A glutamate on one of the target's strands is the landmark of this site: in the starting complex, aliphatic, aromatic and positively charged side chains of the binder all gather around it. The target is a UBC core domain-containing protein from Halobacteria, possibly just one domain of it, and the binder is a nanobody (VHH) of 114 residues. All structures and effects on binding here are computed, not measured, and may be mistaken.

Target sequence: MDEELSKTKMQKQVGDLESSPLPNQYGWELEEDGLNLFVTLPCPKDGTAYELKVNFDNFPQQAPSYQFTEKWPNCPNINEDKGICIDGTRECYTAFNHDERREDWDPDRFNLTTTLQKIYHLMRK

Starting nanobody: DVQLQESGGGLVQAGGSLRLSCAASGSILGFRIVGWWRQAPGKEREFVARILNNGTIRLADSVKGRFTISIDSAENTLALQMNRLKPEDTAVYYCFARNDEKYWGQGTQVTVSS

Backbone model:
Amino acid sequence: MDEELSKTKMQKQVGDLESSPLPNQYGWELEEDGLNLFVTLPCPKDGTAYELKVNFDNFPQQAPSYQFTEKWPNCPNINEDKGICIDGTRECYTAFNHDERREDWDPDRFNLTTTLQKIYHLMRK
Amino acid sequence: DVQLQESGGGLVQAGGSLRLSCAASGSILGFRIVGWWRQAPGKEREFVARILNNGTIRLADSVKGRFTISIDSAENTLALQMNRLKPEDTAVYYCFARNDEKYWGQGTQVTVSS
């Protein structure tokens, strides 16, 4: 995959997110570094901030990877042992025993903004 | 209202060091995020380093190994130790803090001569 193409497609995704009201509404901070986007997510329950790394290697042919970088929030379906496997995350299409999901990745249906909303919703629980 | 004031900027030769400080009118430990961004002439403001209220530290790849970010809780300040400075580090450095709202300092100029 052409790294420059992946960067260009990533930048479009980040631009759409930044233009939306969501980062201000939820208190997210975004920092780009190469093909990585670092998102600071304040836990809705207590305000503790967590760092999520979104990796765009070979995007859009493969989904972005979503992983907390150091400390993981303790939430249903979000923990270090299981990763973040939901529609739109690489972990859901490439993890062992998820072969049946591989064809479900669709860059026209799943994007950075909606995937982050789903992850943040899981943190609310 | 929160006020942030940077200090410690100046002119330094390449390879030298500077230590930036940011004083906050409220408790520095009360923010979800505290950090440093910088802006070079003609460029967009860019991330340098930050600390989260869960203790997680991140530095930009361009400064890893050269810069260190820390909080001095006794002095209620955020610090950025900048070593092995390069001309590319020349910029106005801004202190940043966030809870629900974002707060920026006025900036301090760092100039690295070759």

Residues are numbered sequentially along each chain, not by an antibody scheme. The landmark is the target's Glu29, met by the binder's Ile33 from CDR1 and Phe96, Arg98 and Lys102 from CDR3. CDR2 lies along the target's strand from Gly47 to Glu51 and reaches the loop bearing Glu70 and Lys71. Each step mutates the current lead, which at first is the starting nanobody.

Step 1 is R32K/F96W, and by the model the design is about as likely to bind as before. In CDR1, Arg32 rests against the target's Pro42 and Gly47, while lysine keeps only Gly47. In CDR3, tryptophan covers the target's Glu29 as phenylalanine does, and the binder's Arg98 loses its hydrogen bond to the backbone of the target's Trp28. Charge and aromatic character are conserved, which may explain the tolerance. Neither mutation is kept.

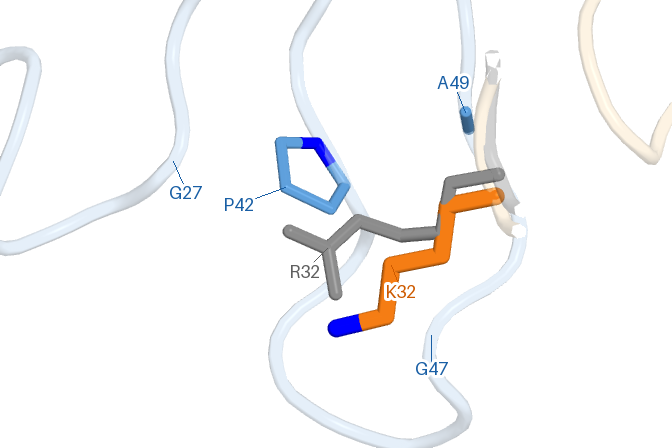
R32K near the target's Gly27, Pro42, Gly47 and Ala49, with the old side chain gray, the new one orange and target residues blue. These views use one predicted model apiece and draw its polar contacts as dashes; the discussion ignores those that don't recur across predictions.

Step 2, I33L in CDR1, leaves the predicted chance of binding about level. Leucine, an isomer of isoleucine, sits against the same target residues, Glu29 and Thr40. Elsewhere the binder's Asn53 gains contact with the target's Thr48, while its Lys102 loses the salt bridge to Glu29. The current lead stays.

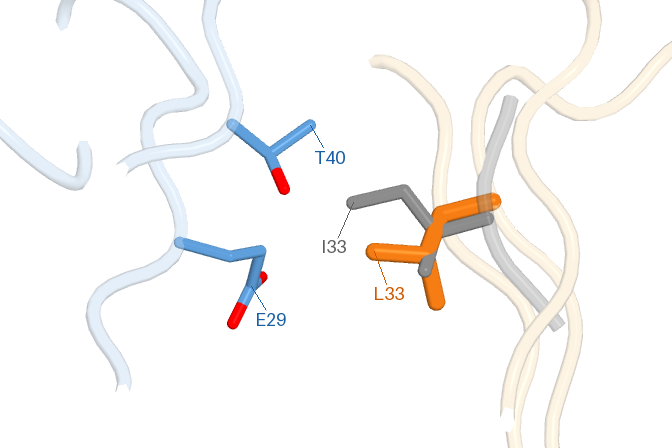
I33L beside the target's Glu29 and Thr40.

Step 3 brings G55D in CDR2, and the model finds binding far less likely. Gly55 only grazes the target's Lys71, so an aspartate might seem a natural partner, yet the variant has no reliable placement on the target. Perhaps the loop needs glycine's backbone freedom, or the new charge is too near the target's Glu70. Glycine stays.

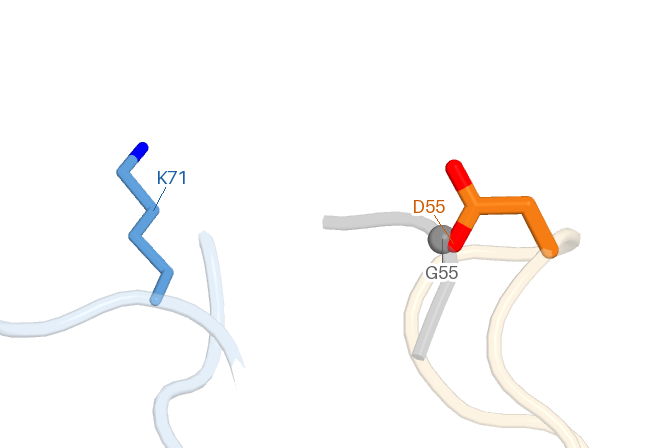
G55D next to the target's Lys71.

With R58L in step 4, the nanobody is far less likely to bind, by the model. Arg58 of CDR2 lies against the target's Phe38 and Glu51 and forms a salt bridge with the latter. With leucine, no dependable complex emerges. A short, neutral side chain could suit the phenyl ring but cannot pair with the acids around it, the probable reason. Arginine remains.

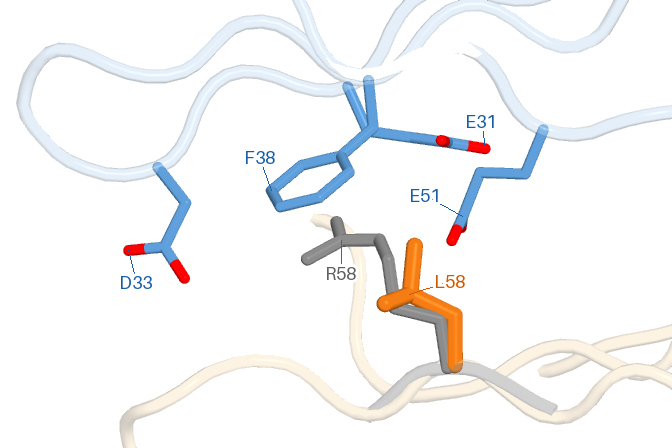
R58L overlaid on the current lead's pose, with the target's Glu31, Asp33, Phe38 and Glu51.

Step 5 combines L52F/R58L, and binding is again far less likely in the model. Leu52 of CDR2 nestles among the target's Thr40, Ala49, Tyr50 and Glu51, and this variant cannot be placed with confidence. A ring might crowd that spot, but R58L does as much harm alone, so we cannot judge the phenylalanine. Both are dropped.

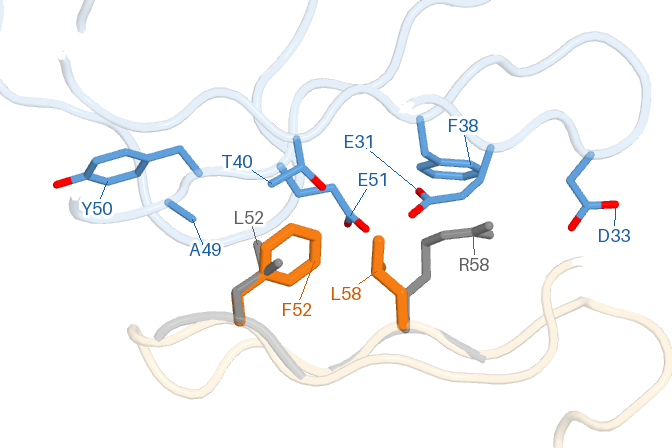
L52F/R58L overlaid on the current lead's pose, with target residues including Phe38, Thr40, Tyr50 and Glu51.

Step 6, R32H/D100S, makes the design more likely to bind, by the model. His32 keeps arginine's contacts with the target's Pro42 and Gly47, and position 100 in CDR3 has no steady partner before or after. The contacts do not explain the gain. A compact ring may suit the proline, or shedding a negative charge may help near an acidic surface, but the two effects cannot be separated. This becomes the current lead.

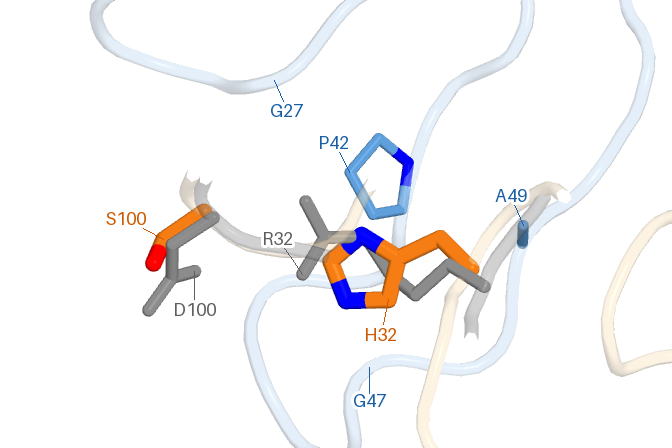
R32H/D100S, with the target's Gly27, Pro42, Gly47 and Ala49.

In step 7, T56E in CDR2 makes little difference to the modelled likelihood of binding. Thr56 in the current lead touches the target's Glu51. Glutamate reaches further, contacting the target's Glu70 and hydrogen bonding to Thr69 and the Lys71 backbone, but it brings its charge close to Glu51 and Glu70. The binder's Ile33 and Leu52 also lose touch with Glu29 and Thr40, respectively. Gains and costs seem to cancel, and threonine stays.

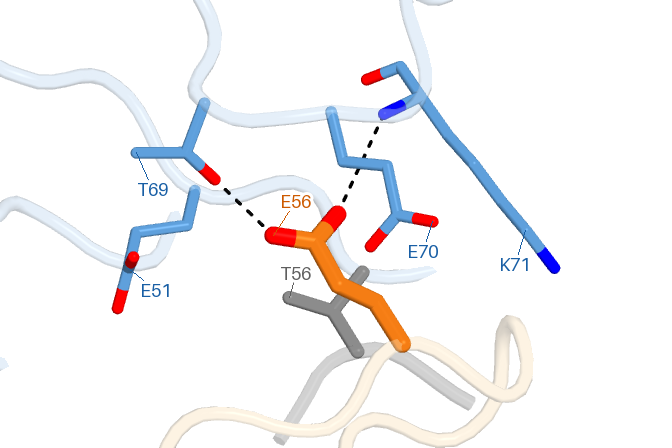
T56E among the target's Glu51, Thr69, Glu70 and Lys71.

Step 8 is G30S in CDR1, and the model rates binding about equally likely. Neither residue holds a steady contact with the target, so a small side chain presumably has little to gain or disturb. The binder's Arg58 picks up contact with the target's Glu31, but the mutation is not carried forward.

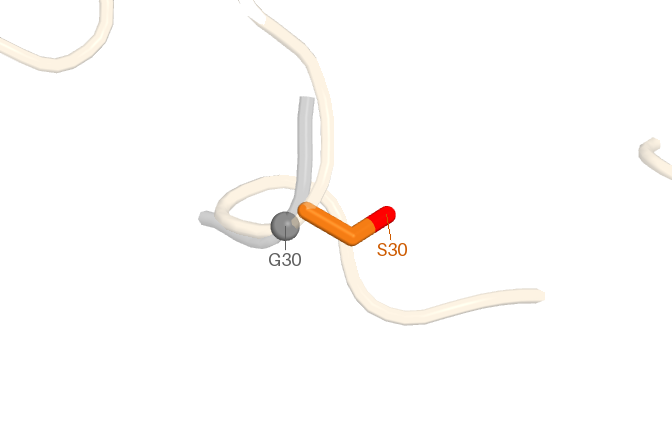
G30S, with no target residue close enough to be drawn.

Step 9 applies I33L to the lead carrying His32 and Ser100, and the design is more likely to bind, by the model. Leucine again meets the target's Glu29 and Thr40. What is new is a hydrogen bond from the binder's Arg98 to the backbone of the target's Pro23. Since the same mutation is neutral in step 2, its value may depend on its neighbors, perhaps through a small shift of CDR3. Leu33 joins the current lead.

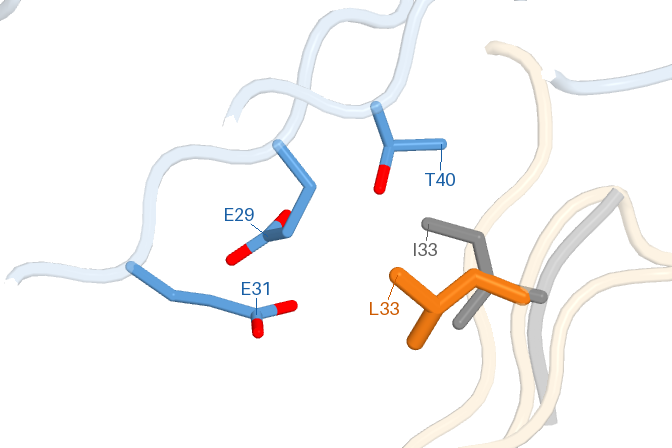
I33L with the target's Glu29, Glu31 and Thr40.

After S100A in step 10, the predicted chance of binding is essentially unchanged. The binder's Ser100 just brushes the target's Asn24, and alanine has no lasting contact, which suggests that the hydroxyl contributes little. Serine is retained.

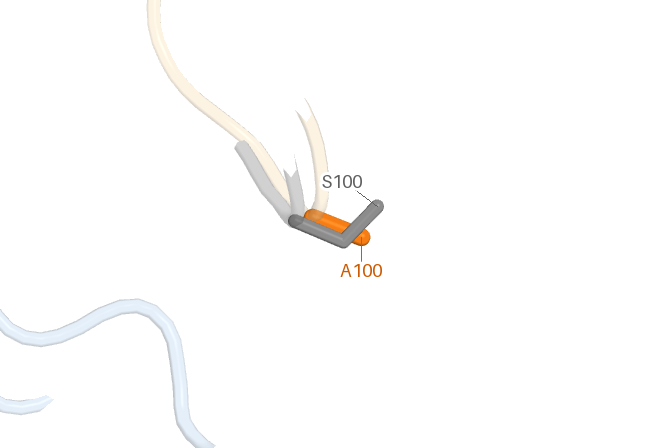
S100A, with no target residue near enough to show.

Step 11, N54Q in CDR2, leaves the nanobody far less likely to bind, by the model. Asn54 hydrogen bonds to the backbone of the target's Ala49 and lies against Lys71, to which its own backbone also bonds. Glutamine offers the same amide one carbon further out, yet the model settles on no trustworthy arrangement. The site appears to need the amide at asparagine's reach, and Asn54 stays.

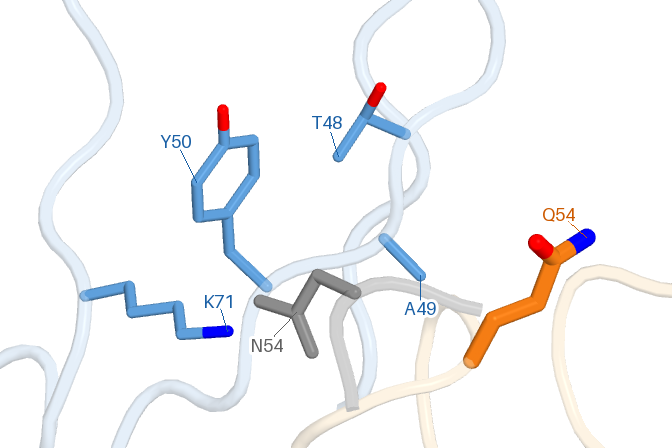
N54Q overlaid on the current lead's pose, with the target's Thr48, Ala49, Tyr50 and Lys71.

For L52M/R98L, step 12, the model makes binding far less likely. Methionine replaces the binder's leucine over the target's Thr40 and Ala49 to Glu51. Leucine replaces an arginine that forms a salt bridge with the target's Glu29, touches Gly27 and hydrogen bonds to the backbones of Pro23 and Trp28. The variant's position is uncertain. Losing that polar network is a plausible cause, though neither mutation is tested alone. Both are discarded.

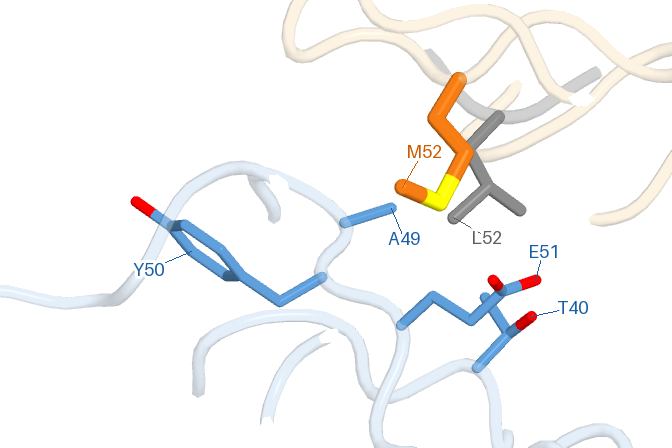
L52M with the target's Thr40, Ala49, Tyr50 and Glu51.

Step 13 introduces K102R in CDR3, and by the model binding becomes more likely. In the current lead, Lys102 only skims the target's Asn24 and Glu29. Arginine hydrogen bonds to the first and forms a salt bridge with the second, probably because its broad guanidinium group can serve both at once. The binder's His32 also trades the target's Gly47 for Ala49 and Gly27, bonding to the Gly27 backbone. Arg102 enters the current lead.

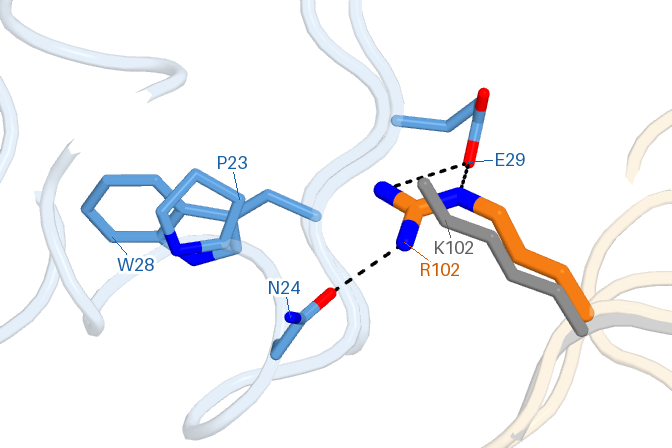
K102R with the target's Pro23, Asn24, Trp28 and Glu29.

Step 14 pairs L52T/R58W, giving a design far less likely to bind in the model. The binder's Arg58 now lies against the target's Phe38 and Glu31, with salt bridges to Glu31 and Asp33 that tryptophan cannot make. Threonine offers less nonpolar surface than Leu52 to the patch around the target's Thr40 and Tyr50. No convincing complex results, and either change could be responsible. Neither is adopted.

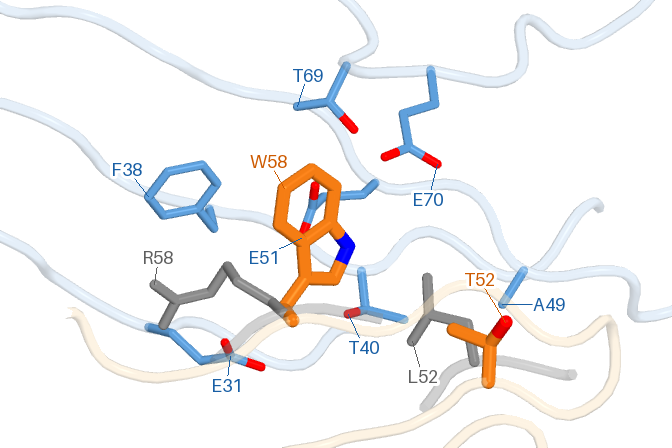
L52T/R58W overlaid on the current lead's pose, with target residues including Glu31, Phe38, Thr40 and Glu51.

With H32D in step 15, the design is less likely to bind, by the model. The binder's His32 fits against the target's Gly27, Pro42 and Ala49 and hydrogen bonds to the Gly27 backbone. Aspartate loses Gly27 and only grazes Pro42, Gly47 and Ala49. It is probably too small for the space, and its charge ill suited to these uncharged neighbors. Histidine stays.

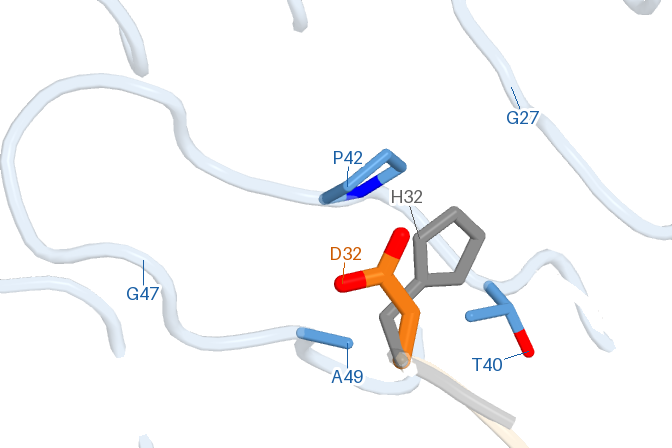
H32D with the target's Gly27, Thr40, Pro42, Gly47 and Ala49.

Step 16 is H32K/N53L, and the modelled likelihood of binding falls sharply. Besides the histidine ring, the binder gives up Asn53, which touches the target's Thr48 and hydrogen bonds to the backbones of Gly47 and Ala49. Leucine's side chain cannot form such bonds, and the variant finds no secure placement. Lysine at 32 is tolerated in step 1, so suspicion leans toward N53L, though the background differs. Both are left behind.

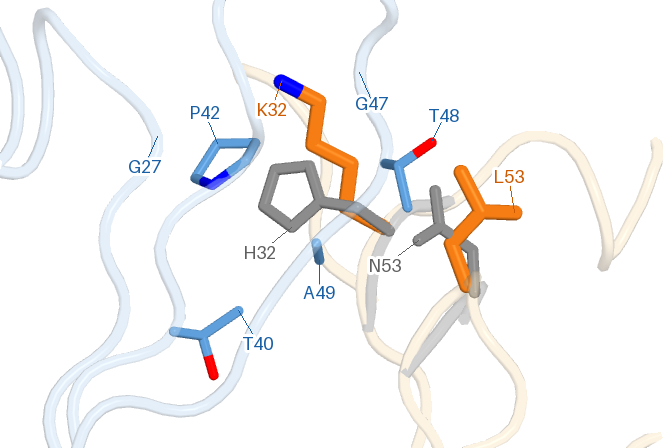
H32K/N53L overlaid on the current lead's pose, with target residues including Gly27, Pro42, Gly47 and Ala49.

In step 17, F96I/R102K makes binding less likely, by the model. The binder's Ile96 does not hold the contact that phenylalanine makes with the target's Glu29. Lys102 keeps the salt bridge to Glu29 but not the hydrogen bond to Asn24, and the binder's Arg98 lets go of the Trp28 backbone. Reversing step 13 plausibly accounts for some of the loss, leaving isoleucine's share unknown. The current lead is unchanged.

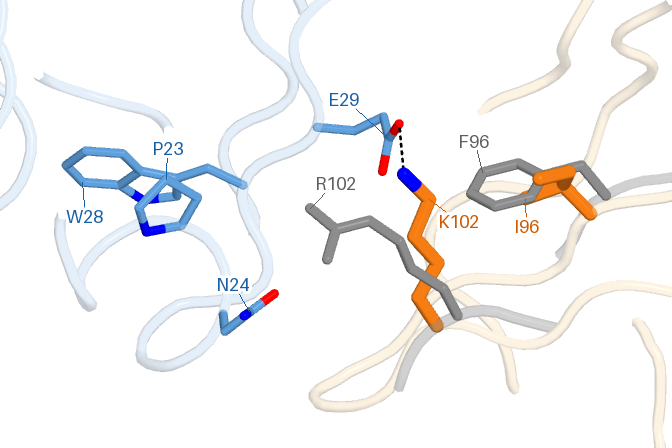
F96I/R102K with the target's Pro23, Asn24, Trp28 and Glu29.

Step 18, N54V, is far less likely to bind, by the model. Valine loses asparagine's hydrogen bonds to the target's Ala49 and Lys71, making only glancing contact with Thr48 and Ala49. The binder's His32 also comes away from Gly27 and Ala49, while its Thr56 gains contact and a hydrogen bond with the target's Glu70. Together with N54Q, this suggests that both length and polarity matter here. Asparagine is kept.

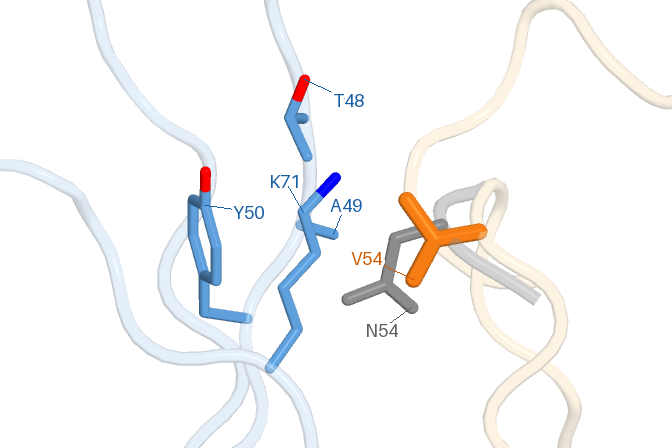
N54V with the target's Thr48, Ala49, Tyr50 and Lys71.

The best design overall is the lead from step 13, carrying R32H/I33L/D100S/K102R. By the model it is far more likely to bind than the starting nanobody, and its interface is predicted with confidence.

Final nanobody: DVQLQESGGGLVQAGGSLRLSCAASGSILGFHLVGWWRQAPGKEREFVARILNNGTIRLADSVKGRFTISIDSAENTLALQMNRLKPEDTAVYYCFARNSERYWGQGTQVTVSS

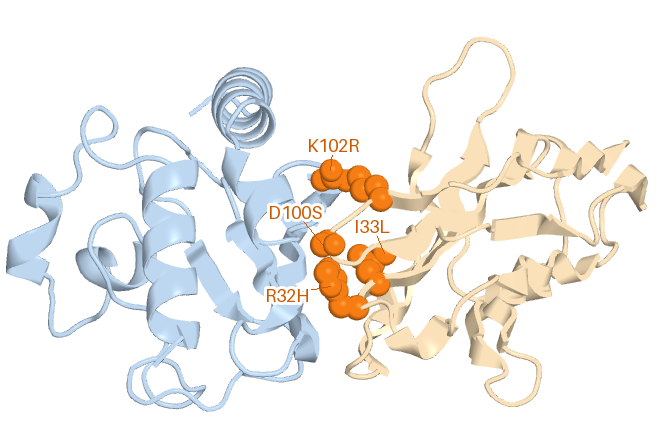
The whole final complex, with the target pale blue, the binder pale orange and the side chains that differ from the start as orange spheres.

The predictions favor a binder that meets this target's acids with arginines. Arg98 and Arg102 pair with the target's Glu29 and reach toward the helix bearing Pro23 and Asn24, while Arg50 and Arg58 serve Glu31, Asp33 and Glu51. They also favor short amides along the target's exposed backbone, with Asn54 the best supported and Asn53 beside it, followed by glycine at 55. Between these polar anchors, the preferred design places histidine at 32 against the target's Gly27, Pro42 and Ala49, leucines at 33 and 52 around Thr40, and an aromatic ring at 96 over Glu29, although positions 52, 53, 96 and 98 are never varied alone. The binder's positions 30, 56 and 100 look more forgiving. What the predictions disfavor is aspartate at 32 or 55, a longer or nonpolar residue at 54, and hydrophobic side chains in place of the arginines that face the target's acids.